The binder covers a largely helical surface on the chromosome partitioning protein ParA from Myxococcia, where nonpolar patches lie among glutamines, serines and charged side chains. The sequence used may be just one domain of the protein.

Target: MPRQQLSDALQALHQELESAQEIAADDRQALLQAAKEIQEALSRSEDERERAEEETLGQRVSSLIEELETSHPRFAETLRSVSEALSNLGI

Starting antibody Fv: VH: QVQLQQSGPGLVKPSQTLSLTCTVAGGSVSSSYSAWSWIRQPAGKGLEWIGRIDSDGSTYYNPSLKSRVTISVDTSKNQFSLRLSSVTAEDTAVYYCARHGPLGGGFNYDMDVWGKGTTVTVSS VL: AIRMTQSPSSLSASVGDRVTITCQASQDVWYLLNWYQQKPGKAPKLLIYVADVLHTGVPSRFSGSGFGTDFTFTISSLQPEDIATYYCQQTRFSSSTFGQGTKLEIK

All structures and outcomes here are computed, and each statement about binding rests on a prediction of the interface, not a measurement. H: and L: mark heavy- and light-chain residues, numbered sequentially along each chain, while target residues have no prefix.

At the start, L:Trp30 in CDR-L1 lies against His14, Leu17, Glu18 and Leu32. Its neighbor L:Tyr31 hydrogen-bonds to His14, Gln39 and the Ala35 backbone. Salt bridges join L:Asp28 to Arg28, L:Asp52 to Lys36 and L:Arg92 to Glu18, and H:Leu103 in CDR-H3 rests on Arg3, Leu42 and Ser43. Each mutant is built on, and compared with, the best design so far, called the working design.

The first mutant, H:Tyr33→His/L:Asp28→Gln/L:Val50→Gln/L:Val53→Tyr, comes out far behind in the prediction. H:Tyr33 had hydrogen-bonded to the Gln4 backbone, and the CDR-L2 valines had leaned on Gln39 and Glu40. Glutamine cannot keep the salt bridge to Arg28, and larger side chains may crowd CDR-L2, but no reliable pose emerges to show which matters.

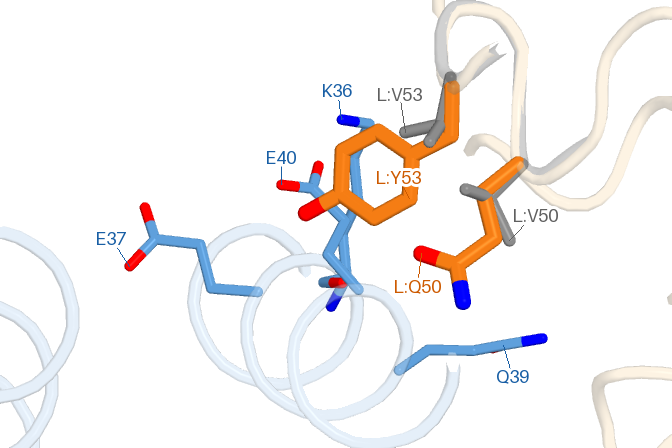
L:Val53→Tyr/L:Val50→Gln overlaid on the working design's pose near Lys36, Gln39 and Glu40, with old side chains gray, new ones orange and target residues blue. These views use one predicted model apiece and draw its polar contacts as dashes; the description keeps to bonds found in a majority of the models.

H:Gly104→Ser scores about level with the working design. This CDR-H3 position, previously without a stable contact, gains a backbone hydrogen bond to Gln39, while L:Tyr31 loses its bond to Ala35. The two effects may cancel, and the glycine stays.

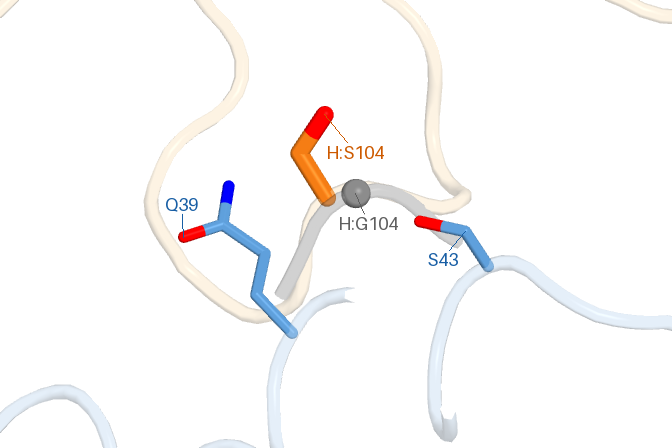
H:Gly104→Ser beside Gln39 and Ser43.

With H:Gly106→Pro/L:Leu32→Phe/L:Phe93→Gly, the design scores far below the starting one. The proline only grazes Ser7 and Gln11, L:Phe32 meets His14 as the leucine did, and L:93 has no lasting contact in either form. The contacts do not explain the drop, though altered loop flexibility could.

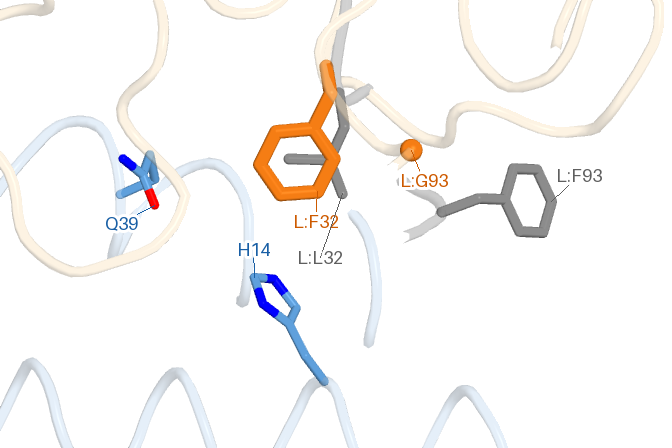
L:Leu32→Phe/L:Phe93→Gly with His14 and Gln39.

H:Tyr33→Val/H:Leu103→Val/L:Tyr31→Leu/L:Val53→Pro falls far behind in the prediction, with no dependable placement on the target. Leucine cannot make the side-chain hydrogen bonds of L:Tyr31, and the new valines have less reach toward Gln4 and Leu42. Any of these losses could contribute.

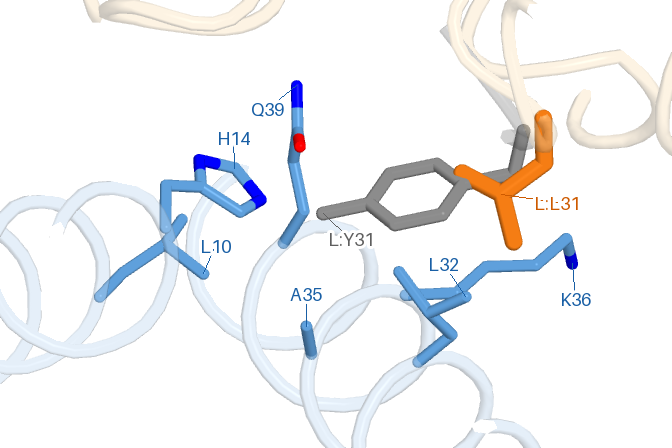
L:Tyr31→Leu overlaid on the working design's pose among His14, Ala35, Lys36 and Gln39.

The mutant H:Ser32→Thr/L:Asp52→Glu/L:Arg92→Asn scores far below the working design, and its pose is uncertain. H:Ser32 had only brushed Gln4, and glutamate retains the charge that paired L:Asp52 with Lys36. Neutral asparagine, however, cannot form a salt bridge with Glu18, making that change a plausible suspect.

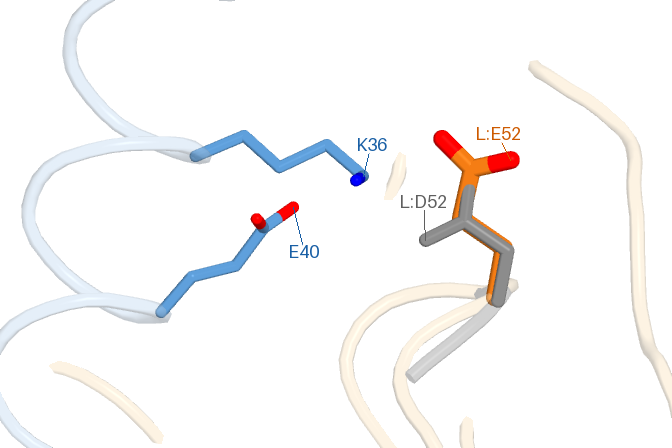
L:Asp52→Glu overlaid on the working design's pose near Lys36 and Glu40.

H:Ser31→Ala/H:Phe107→Tyr/H:Tyr109→Pro comes out ahead in the prediction and becomes the working design. H:31 and H:109 make no consistent target contact before or after. H:107 gives up packing on Gln11 for a light touch on Gln39, and H:Leu103 now packs on Gln39 too. Proline may help shape CDR-H3, but the credit belongs to the set.

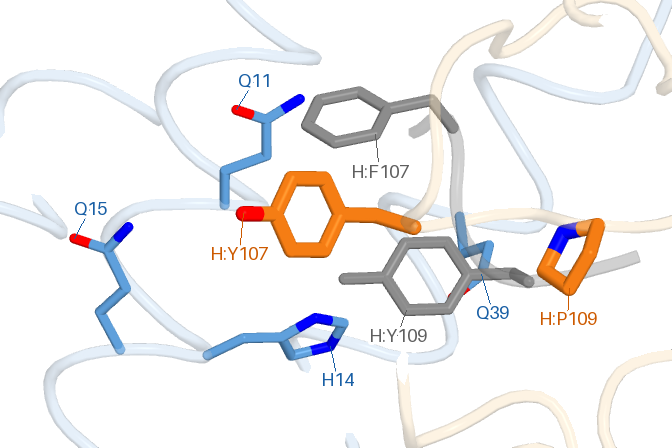
H:Phe107→Tyr/H:Tyr109→Pro with Gln11, His14, Gln15 and Gln39.

For H:Pro102→Gly, the predicted result is essentially a tie. The proline's contact with Ser43 disappears, as does that of H:Leu103 with Gln39, so neither seems critical. The change is set aside.

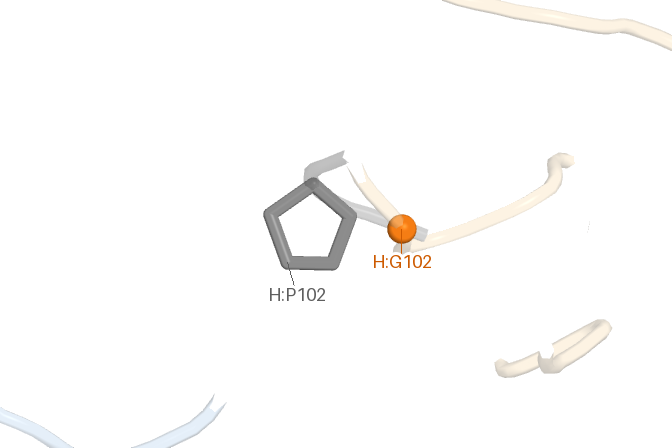
H:Pro102→Gly, with the old binder overlaid on the new pose and no target residue near enough to draw.

H:Tyr33→Ser/H:Leu103→Trp/H:Asn108→His/L:Asp52→Glu scores below the working design. The serine hydrogen-bonds to Gln4, and the tryptophan adds packing on Ser43 and a backbone bond to Ser7. L:Glu52 still pairs with Lys36 and still sits near the like-charged Glu40. Histidine loses the hydrogen bond and packing that H:Asn108 made with Gln39, a possible cost that the new contacts fail to repay.

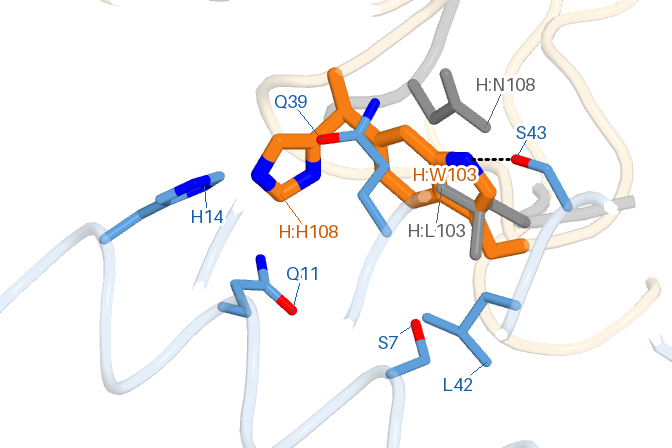
H:Leu103→Trp/H:Asn108→His near Ser7, His14, Gln39, Leu42 and Ser43.

Next, H:Leu103→Phe/H:Tyr107→Phe/L:Asp52→Phe/L:Val53→Ser lands far behind in the prediction, without a trustworthy pose. Phenylalanine at L:52 removes the repulsion from Glu40, but also sacrifices the Lys36 salt bridge and puts a nonpolar ring between charges. The ring at H:103 may also fit less well than leucine against Gln39 and Leu42.

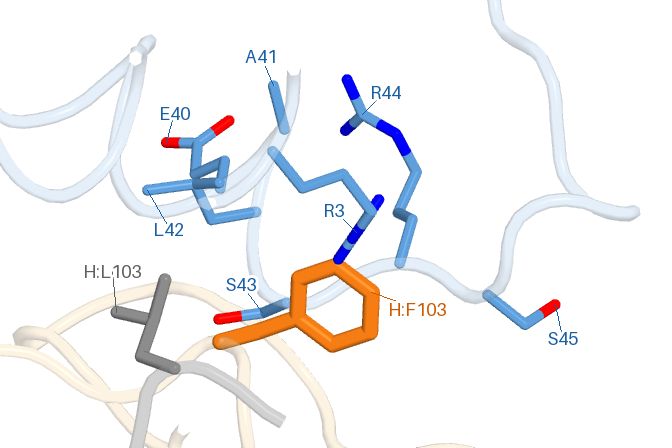
H:Leu103→Phe overlaid on the working design's pose near Arg3, Leu42 and Ser43.

H:Pro102→Lys/H:Leu103→Ile/L:Trp30→Met/L:Val50→Thr scores far below the working design, and the model cannot place it reliably. A slender methionine is unlikely to cover the patch from His14 to Leu32 as the broad tryptophan ring does. The other changes alter residues that had packed on Lys36, Gln39, Leu42 and Ser43, so the blame cannot be narrowed down.

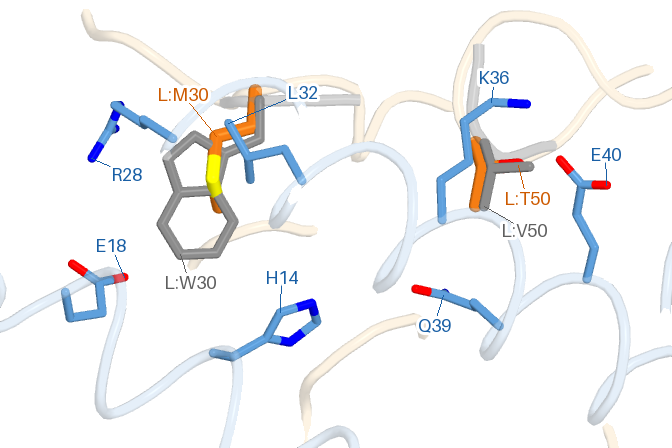
L:Trp30→Met/L:Val50→Thr overlaid on the working design's pose near His14, Glu18, Leu32, Lys36 and Gln39.

The prediction puts H:Asp54→Gln/H:Pro102→Gly/H:Gly106→Lys/H:Asp110→Phe ahead, and all four changes are carried forward. H:Phe110 packs on Ser43, which the aspartate had hardly reached, and the H:Gly102 backbone hydrogen-bonds to Gln39. H:Lys106 skims Gln11 and Gln15, while H:Gln54 stays out of steady contact. H:Tyr33 gains packing on Ser7 and Asp8 and a hydrogen bond to Asp8, although H:Leu103 loses its packing on Gln39 and L:Tyr31 its bond there. Since H:Pro102→Gly alone made little difference, the gain probably needs at least one of its companions.

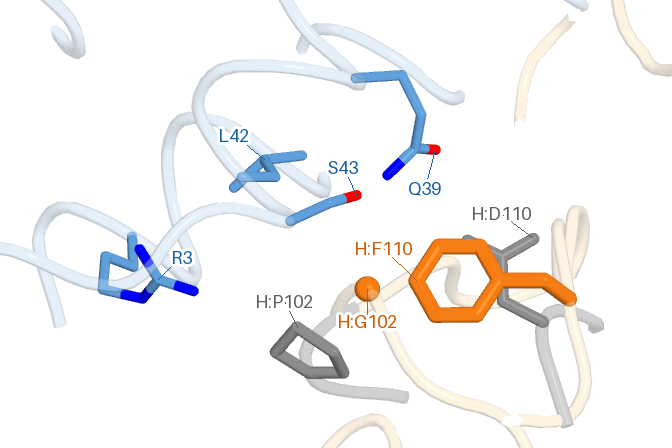
H:Pro102→Gly/H:Asp110→Phe with Arg3, Gln39, Leu42 and Ser43.

H:Gly57→Arg leaves the prediction about where it was. Neither residue at this CDR-H2 position engages the target, so the added charge apparently finds no partner. The working design keeps its glycine.

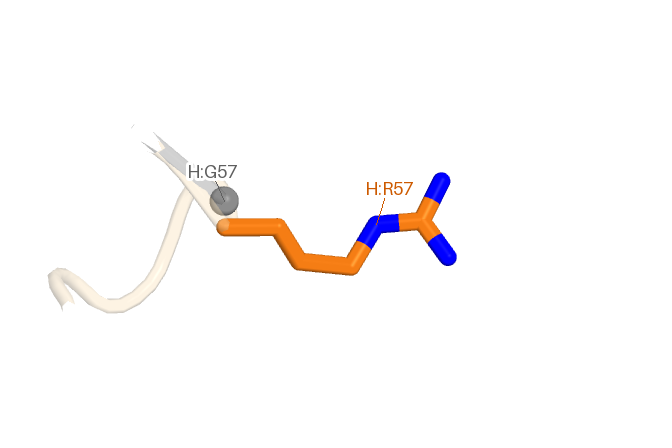
H:Gly57→Arg, with no target residue close enough to draw.

The combination H:Gly102→Ser/H:Gly104→Ser/L:Tyr31→Arg/L:Arg92→Trp scores far below the working design and yields no clear pose. Arginine brings a positive charge to where L:Tyr31 had packed on Lys36, and tryptophan forfeits the salt bridge to Glu18. H:Gly104→Ser was tolerated alone in the starting design, which points suspicion toward the other changes.

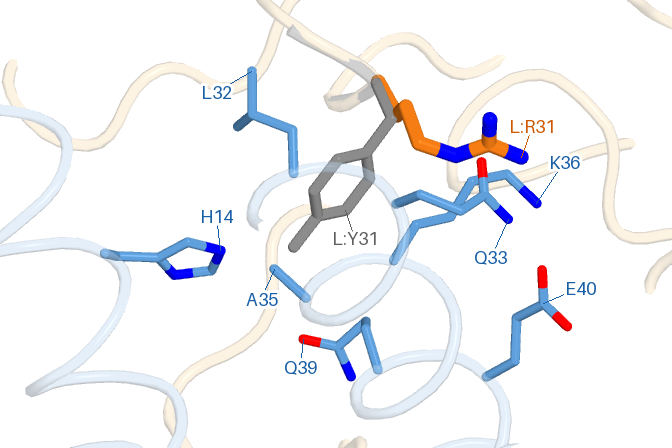
L:Tyr31→Arg overlaid on the working design's pose near His14, Ala35 and Lys36.

H:Gly105→Ser/L:Trp30→Met/L:Val50→Ile/L:Arg92→Pro trails far behind in the prediction. Methionine keeps the contact with Leu32 but lets go of His14, Leu17 and Glu18, and proline abandons the Glu18 salt bridge. H:Ser105 only brushes Ser7, and the backbone bonds from H:Gly102 to Gln39 and H:Leu103 to Ser7 vanish. Gains such as L:Ile50 reaching Glu40 and the H:Tyr107 backbone bonding to Gln39 apparently cannot compensate.

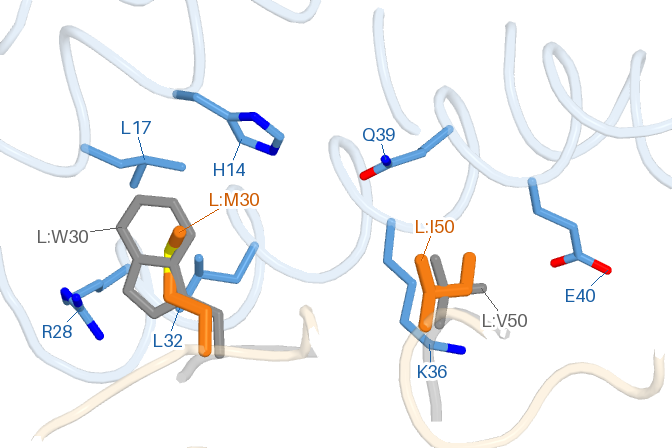
L:Trp30→Met/L:Val50→Ile with His14, Leu17, Leu32, Lys36, Gln39 and Glu40.

L:Val53→Ala scores above the working design and is adopted. Alanine still packs on Glu40, and new packing appears between L:Val50 and Glu40, L:Tyr31 and Leu32, and H:Tyr107 and Glu18. Trimming this side chain may let the Fv settle closer. Serine is small too, but it came with other changes in a mutant that fell far behind, so only alanine has direct support.

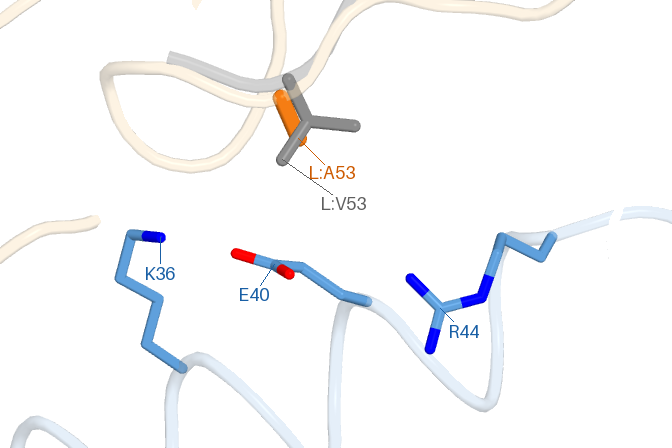
L:Val53→Ala near Lys36, Glu40 and Arg44.

H:Gly102→Ser/H:Asn108→Lys/H:Phe110→Tyr/L:Tyr31→Phe comes out far behind in the prediction, with no credible pose. Phenylalanine lacks the hydroxyl that L:Tyr31 offers His14. The heavy-chain changes add bulk or charge beside Gln39 and Ser43, so the missing hydroxyl is only one possible cause.

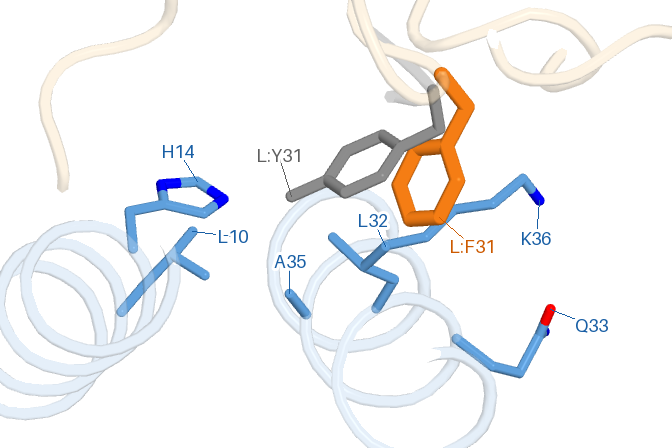
L:Tyr31→Phe overlaid on the working design's pose near His14, Leu32, Ala35 and Lys36.

The best design overall carries H:Ser31→Ala/H:Asp54→Gln/H:Pro102→Gly/H:Gly106→Lys/H:Phe107→Tyr/H:Tyr109→Pro/H:Asp110→Phe/L:Val53→Ala. It scores far above the starting design, with a confidently predicted interface.

Final Fv: VH: QVQLQQSGPGLVKPSQTLSLTCTVAGGSVSASYSAWSWIRQPAGKGLEWIGRIQSDGSTYYNPSLKSRVTISVDTSKNQFSLRLSSVTAEDTAVYYCARHGGLGGKYNPFMDVWGKGTTVTVSS VL: AIRMTQSPSSLSASVGDRVTITCQASQDVWYLLNWYQQKPGKAPKLLIYVADALHTGVPSRFSGSGFGTDFTFTISSLQPEDIATYYCQQTRFSSSTFGQGTKLEIK

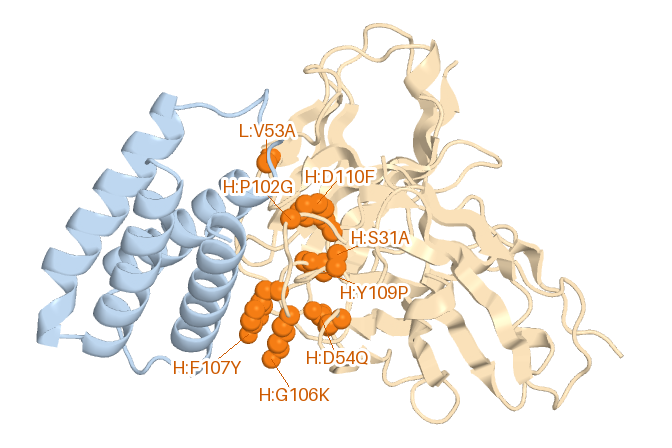
The final complex, with the target pale blue, the binder pale orange and side chains that differ from the start as orange spheres.

On this target, the predictions favor a light chain with a broad aromatic ring at L:30 over His14, Leu17, Glu18 and Leu32, and a tyrosine at L:31 that bonds to His14 while packing on Leu32, Ala35 and Lys36. Around these they favor complementary charges: aspartates at L:28 and L:52 for Arg28 and Lys36, and arginine at L:92 for Glu18. Compact nonpolar residues, L:Val50 and L:Ala53, suit the surface near Glu40, and L:Thr56 adds a hydrogen bond to Glu48.

In the heavy chain, the favored design uses tyrosines at H:33 and H:107 to combine packing with hydrogen bonds to Asp8 and Glu18, respectively. H:Leu103 rests on Arg3, H:Phe110 covers Ser43, and the CDR-H3 backbone bonds to Ser7 and Gln39.

The predictions argue against replacing L:Trp30, L:Tyr31, H:Tyr33 or H:Leu103, or breaking the salt bridges, though each was tested only alongside other changes. They also show no benefit from adding a charge out of the target's reach, or from gaining one hydrogen bond at the expense of another.